Client: My target is a hemerythrin-like domain-containing protein from Rhodospirillales: MTGTIIWRDDMSVGNSDLDHQHRRLIDTANMVRGLSGDEDAEIIQAALDEVVEYILHHLDFEEDLLAKNSYKGLIEHKKKHEFFRECVQTIYANKSIATSKMLSDTMDRLIDHIMNDDKEYICCL

My starting minibinder is: MSLKEIFSELVDILIELLEKASNNKEAKRKVIRLLKRLMYKVGDPDFNEKVYDRIEKVVEEIQQ

Computed backbone of the complex, before any changes:
């Protein structure tokens, strides 16, 4: 997938904290897409450190919020998050060989999840 | 998206990591263990067999 991802109002899940975090994930995905394979390894690894930490934080925050609101789909939603969590943690454990493309692709798939799955919980927020 | 659809999108990323691991057999073992665990959670035998076929080919090439 290419091109800058632009926030649209139909991406909102109706919660300002989650919308803010989703916007930050989109901004981060756009920033990572701007990295070429030519950057210094230290720049790529620093980007990995920040991005992976934020992804894991966001997934935890969202799950906690959905639990507090008794979202019926929480178990299935957590299973989806576990796939992303495991993927990013494995890339991070191998960050010396990780590429900006791997991180960008992971971000793209997470944004697809946001666009397709996170709207299912709007009614509970 | 179903777990199968999410995993399908992530498989290419994880296989690329597996290929980049080169001579690091421990890193390859960790990635393969993760892939197998995720296949178990998906629980679709026909889909998982296709993913397994991709993993085995890469593992065999690496052992050569």
């Amino acid at each position: 997938m290419t091109g800058t991802i632009i926030w649209r109002d139909d991406m909102s899940v109706g919660n300002s904290d989650l919308d803010h975090q989703h916007r930050r994930l989109i901004d981060t995905a756009n920033m990572v897409r701007g990295l070429s394979g030519d950057e210094d390894a230290e720049i790529i690894q620093a980007a990995l450190d920040e991005v992976v930490e934020y992804i894991l934080h966001h997934l935890d925050f969202e799950e906690d919020l959905l639990a507090k609101n008794s979202y019926k789909g929480l178990i299935e939603h957590k299973k989806k998050h576990e796939f992303f969590r495991e993927c990013v943690q494995t890339i991070y454990a191998n960050k010396s060989i990780a590429t900006s493309k791997m991180l960008s692709d992971t971000m793209d798939r997470l944004i697809d999840h946001i666009m397709n799955d996170d709207k299912e919980y709007i009614c509970c927020l | 998206m179903s777990l199968k659809e999410i995993f399908s999108e992530l498989v290419d990323i994880l296989i690329e990591l597996l290929e980049k691991a080169s001579n690091n057999k421990e890193a390859k073992r960790k990635v393969i263990r993760l892939l197998k665990r995720l296949m178990y959670k998906v629980g679709d035998p026909d889909f998982n067999e296709k993913v397994y076929d991709r993993i085995e080919k890469v593992v065999e090439e690496i052992q050569q």

Consultant: Every structure and outcome here comes from computational prediction, not from measurement.

Client: With M to R at position 1 and R to G at position 33, does the binder hold more tightly or more loosely?

Consultant: More tightly, by prediction, so this mutant becomes the reference, the design we build on. Binder R1 keeps the backbone hydrogen bonds to target K80 and D117, loses contact with H113 and adds a salt bridge to D117. That pairing may help, but position 33, despite making no steady contact, changes alongside it.

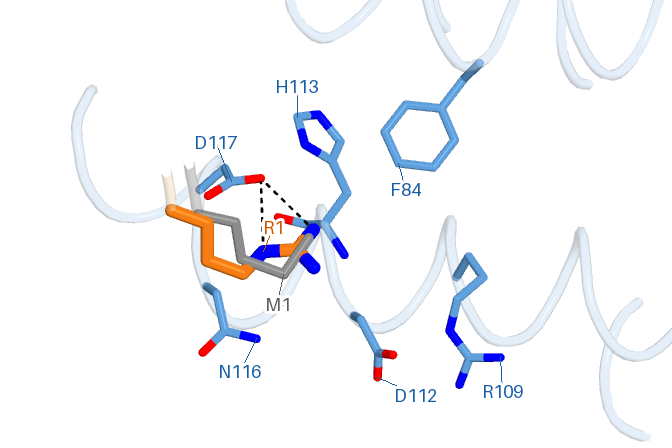
M to R at position 1, with the old side chain gray, the new one orange and target residues, including H113 and D117, blue. Throughout, dashed lines are the polar contacts of just the one model drawn; the text follows the consensus of the predictions, so the two can differ.

Client: What happens with I to Y at position 13 and E to D at position 16?

Consultant: Predicted binding deteriorates sharply. Binder I13 rests against target M102, D105 and T106, while binder E16 pairs with target K101. The mutant cannot be placed reliably, so crowding by tyrosine is only a guess.

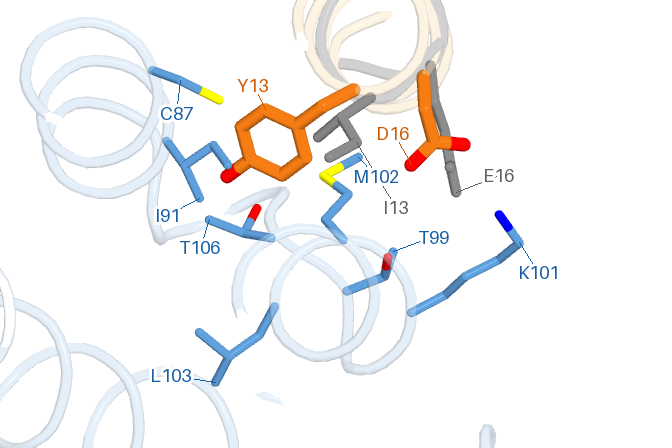
Binder Y13 and D16 overlaid on the reference pose, near target K101, M102 and T106.

Client: Is it an upgrade to combine R to Q at position 1, I to E at position 6, S to Q at position 8 and E to Q at position 9?

Consultant: No, a large predicted downgrade, with no dependable bound structure. It removes the charges that pair with target D117 and R109, and puts an acid where binder I6 meets target K80, F83 and F84. Any of these could hurt.

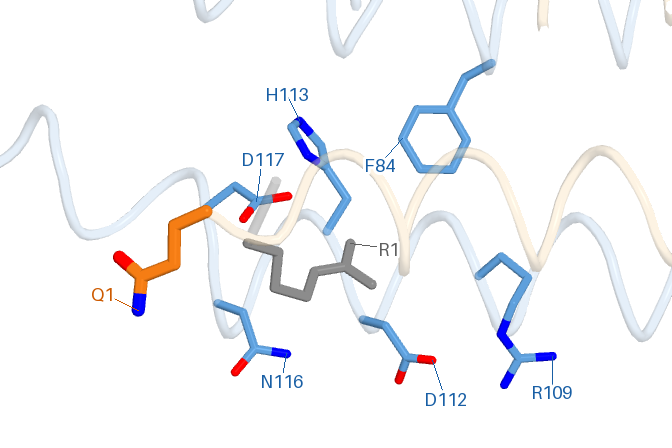
R to Q at position 1, overlaid on the reference pose near target D112 and D117.

Client: True or false: L to Y at position 3 weakens binding.

Consultant: True, it is predicted to weaken. Like leucine, tyrosine touches target K79, K80 and F83, and it adds a hydrogen bond to E76, so the contacts don't explain the loss.

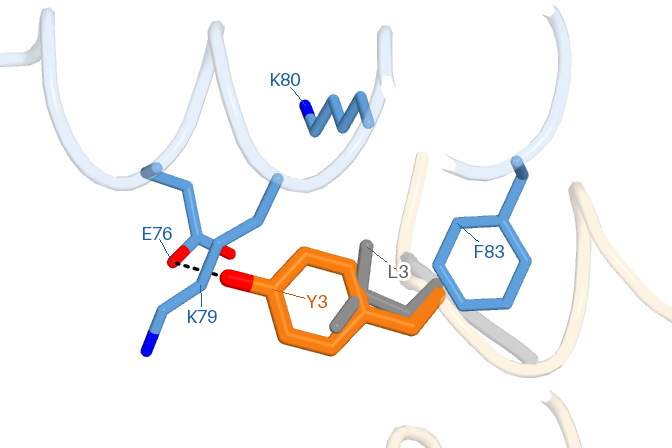
L to Y at position 3, beside target E76, K79, K80 and F83.

Client: Suppose I introduce F to S at position 7, L to A at position 34 and K to A at position 50.

Consultant: Binding is expected to improve, making this the reference. Binder S7 still touches target F83, binder A34 still meets target E86 and T90, and position 50 has no steady contact. Binder R1 loses some contacts, but I13 and L14 now reach target C87 and T90, respectively. Smaller side chains may let the first helix settle closer.

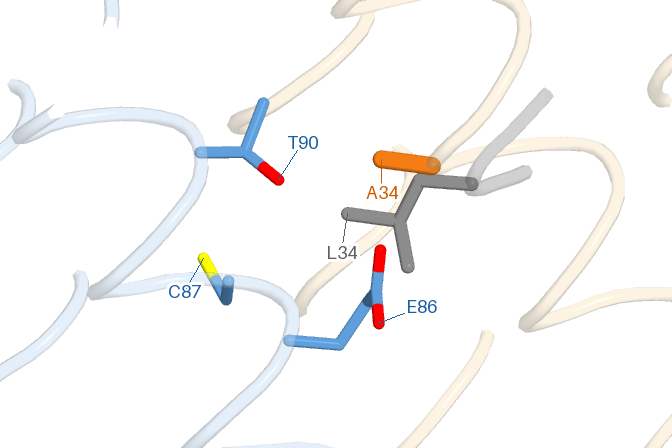
L to A at position 34, beside target E86, C87 and T90.

Client: Would ordering L to N at position 10 with E to D at position 16 give me a better binder?

Consultant: No, a worse one, as modelled. Binder L10 spans target F83, F84, C87 and R109, whereas asparagine keeps only C87. Binder D16 retains the salt bridge to target K101 but loses M102. Lost hydrophobic packing is a plausible cause.

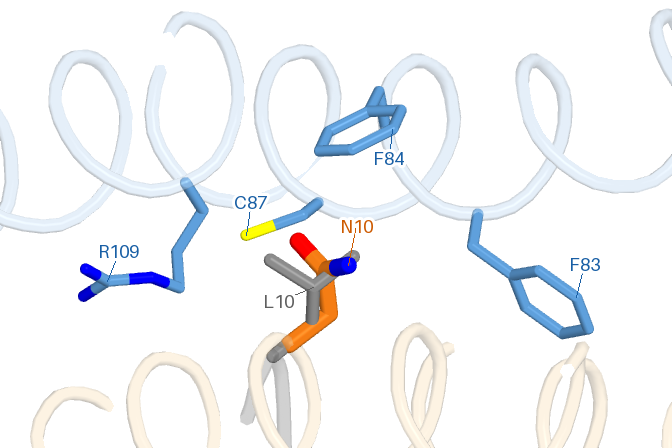
L to N at position 10, beside target F83, F84, C87 and R109.

Client: Is binding tighter or looser with I to L at position 13, L to H at position 17, R to K at position 37 and K to Y at position 41?

Consultant: Far looser, by prediction, and the binder's placement is uncertain. Binder L17 nestles among target T90, I91, N94, I97 and M102, a largely nonpolar patch that may suit histidine poorly. The other substitutions also alter interface residues, so the cause is unresolved.

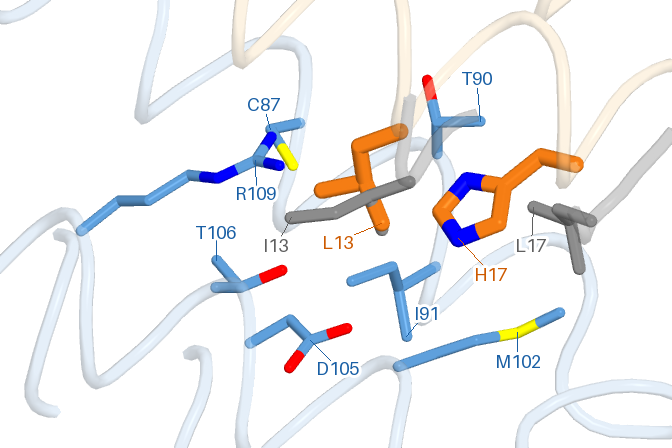
Binder substitutions to H17 and L13, near target I91, M102 and T106.

Client: What happens with I to E at position 13, V to I at position 31 and A to I at position 34?

Consultant: Computed binding deteriorates badly, leaving no trustworthy pose. Binder E13 would put a negative charge beside target M102 and the acidic D105, which seems costly. Added bulk near target T90 could also contribute.

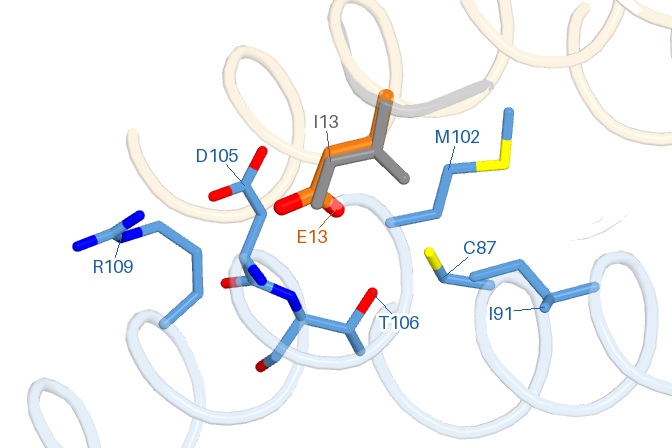
I to E at position 13, overlaid on the reference pose near target M102 and D105.

Client: Is K to N at position 20, A to R at position 27 and R to E at position 37 an upgrade?

Consultant: No, a steep predicted downgrade, without a reliable complex. Binder R37 pairs with target E86, so reversing its charge could turn attraction into repulsion. Shortening binder K20 may also cost contact with target T99 and M102.

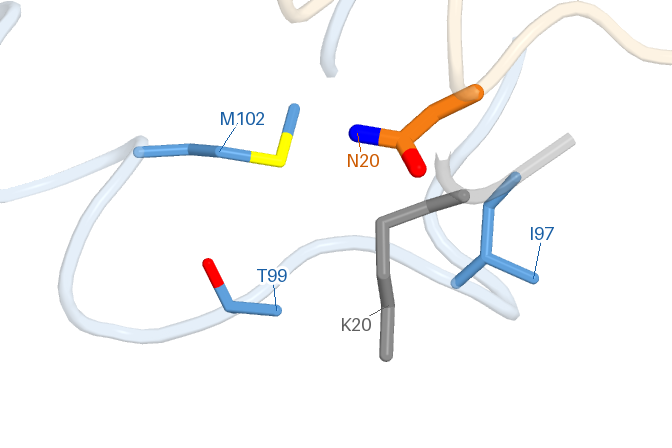
K to N at position 20, beside target I97, T99 and M102.

Client: True or false: L to I at position 38 weakens binding.

Consultant: False, predicted binding strengthens, and this becomes the reference. Both side chains reach from the second helix to target F83 and E86. Isoleucine's branching may fit better, though the contacts offer no clear explanation.

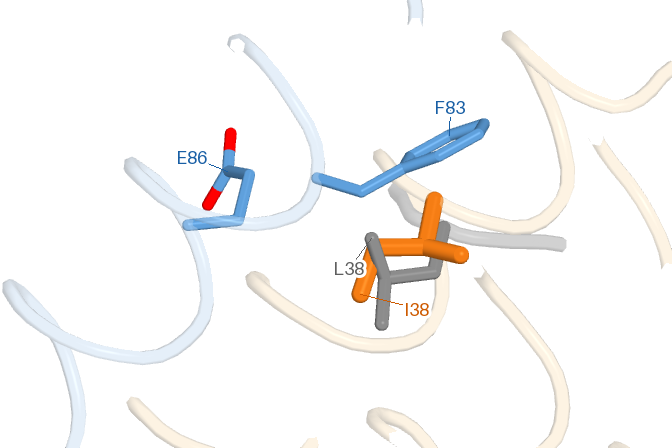
L to I at position 38, beside target F83 and E86.

Client: Suppose I make I to L at position 6 and K to R at position 20.

Consultant: Little change is expected, so the reference stays. Binder L6 keeps target K80 and F84 and adds F83, while binder R20 hydrogen-bonds to the backbone of target I97. Binder R1 loses its salt bridge, perhaps offsetting those gains.

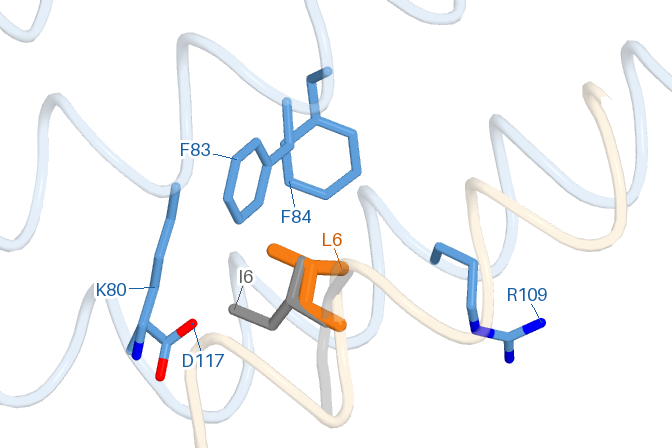
I to L at position 6, beside target K80, F83 and F84.

Client: Would I get a better binder from R to Y at position 1, S to Y at position 7, I to R at position 13 and V to T at position 31?

Consultant: No, a much worse one, by prediction, with no settled pose. Arginine may be too long and charged for binder I13's place among target C87, M102 and T106, but it is not tested alone.

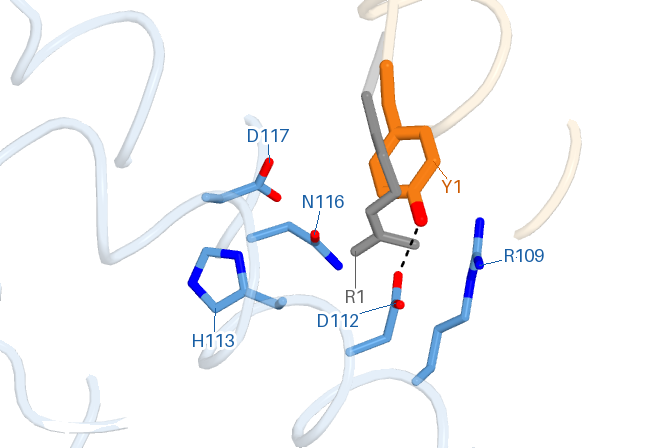
R to Y at position 1, near target D112 and D117.

Client: Is binding tighter or looser with R to Q at position 1, I to F at position 15, S to G at position 22 and E to Q at position 49?

Consultant: Tighter, as computed, and this becomes the reference. Binder Q1 gives up the salt bridge to target D117 but regains a backbone hydrogen bond to it. The other positions make no steady target contact, so the source of the gain is unclear.

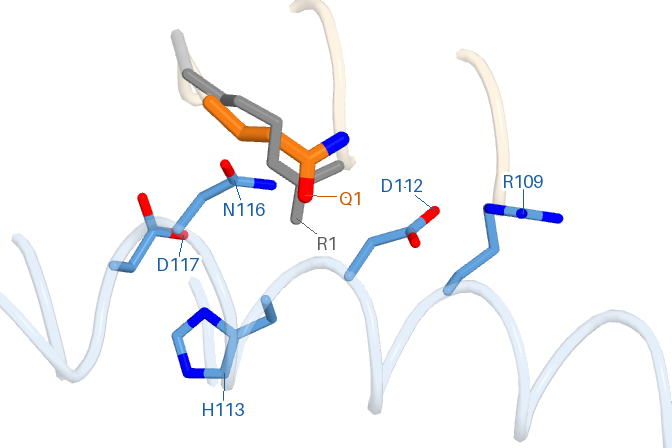
R to Q at position 1, near target D112 and D117.

Client: What happens with I to Q at position 6, V to I at position 31 and M to A at position 39?

Consultant: Predicted binding stays level, and the reference stands. Binder Q6 loses target F83 but keeps K80 and F84, while binder I31 adds target N94. Position 39 has no steady contact. In this combination, position 6 tolerates a neutral polar residue.

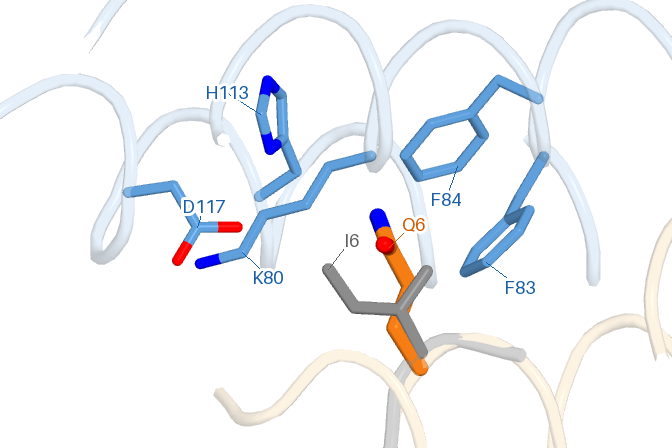
I to Q at position 6, beside target K80, F83 and F84.

Client: Is I to H at position 13 an upgrade?

Consultant: No, a large predicted downgrade. Histidine gains a hydrogen bond to target D105 but loses C87 and T106, and binder E16 loses its salt bridge. This lone substitution suggests that a polar bond cannot replace isoleucine's nonpolar fit.

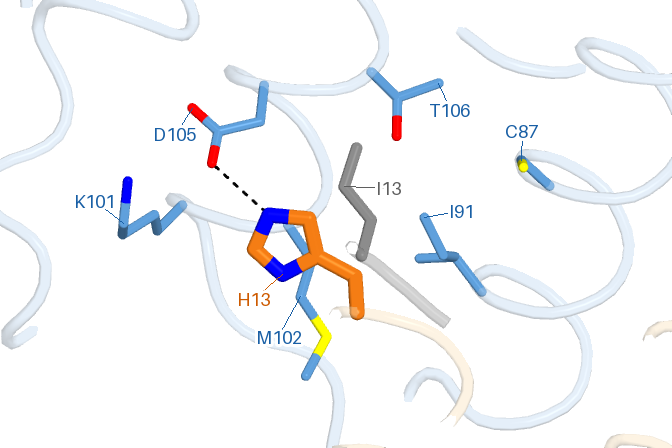
I to H at position 13, beside target C87, M102, D105 and T106.

Client: True or false: E to Q at position 16, A to R at position 27 and I to L at position 38 together weaken binding.

Consultant: True, modelled binding weakens. Binder R27 gains contacts with target N94, S96 and I97, but binder Q16 loses the salt bridge to target K101. Restoring binder L38 also undoes an earlier gain.

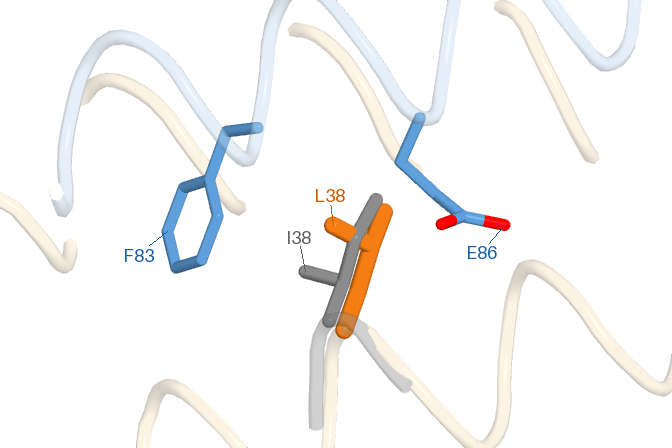
I to L at position 38, beside target F83 and E86.

Client: Suppose I introduce I to V at position 6, E to D at position 16 and L to Q at position 17.

Consultant: Binding is expected to weaken greatly. On the target, binder V6 loses K80 and F83, binder D16 loses K101, and binder Q17 loses T90, N94 and I97. Thinner contact along the first helix is the likely reason.

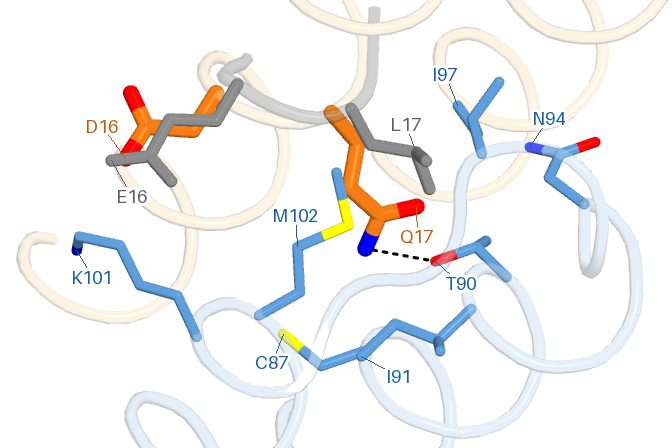
Binder substitutions to Q17 and D16, near target I91, I97, K101 and M102.

Client: Which design is best overall?

Consultant: The current reference, predicted to bind far better than the start. It carries Q1, S7, F15, G22, G33, A34, I38, Q49 and A50: QSLKEISSELVDILFELLEKAGNNKEAKRKVIGALKRIMYKVGDPDFNQAVYDRIEKVVEEIQQ

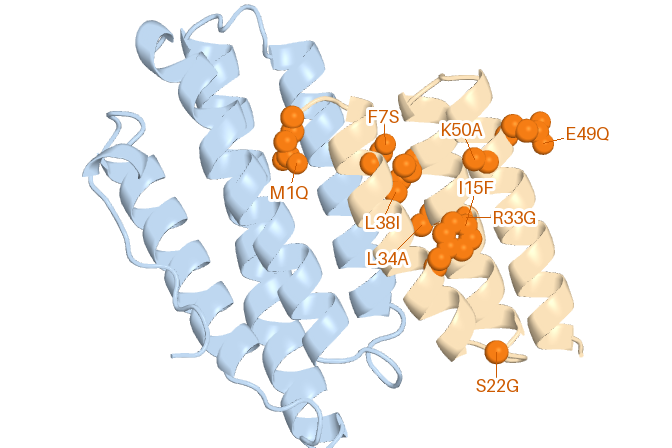
The final complex, with the target pale blue, the binder pale orange and substituted side chains as orange spheres.

Client: What does this target want from a binder?

Consultant: The predictions favor an aliphatic stripe on the binder's first helix, where L10, I13 and L17 cover the target from F83 and F84 to I91 and M102. Of these, only I13 is supported by a lone substitution. Around target F83, they prefer leucine over tyrosine at binder position 3 and isoleucine over leucine at 38. Small residues suit 7 and 34, while 6 accepts leucine or glutamine in the combinations tried.

The favored design pairs binder E9, E16 and R37 with target R109, K101 and E86, respectively. Binder position 1 bonds through its backbone and needs no charged side chain. The predictions argue against histidine at 13 and, less certainly because the substitutions come in groups, against bulky or charged residues there, polar residues at 10 and 17, and acids at 6 and 37.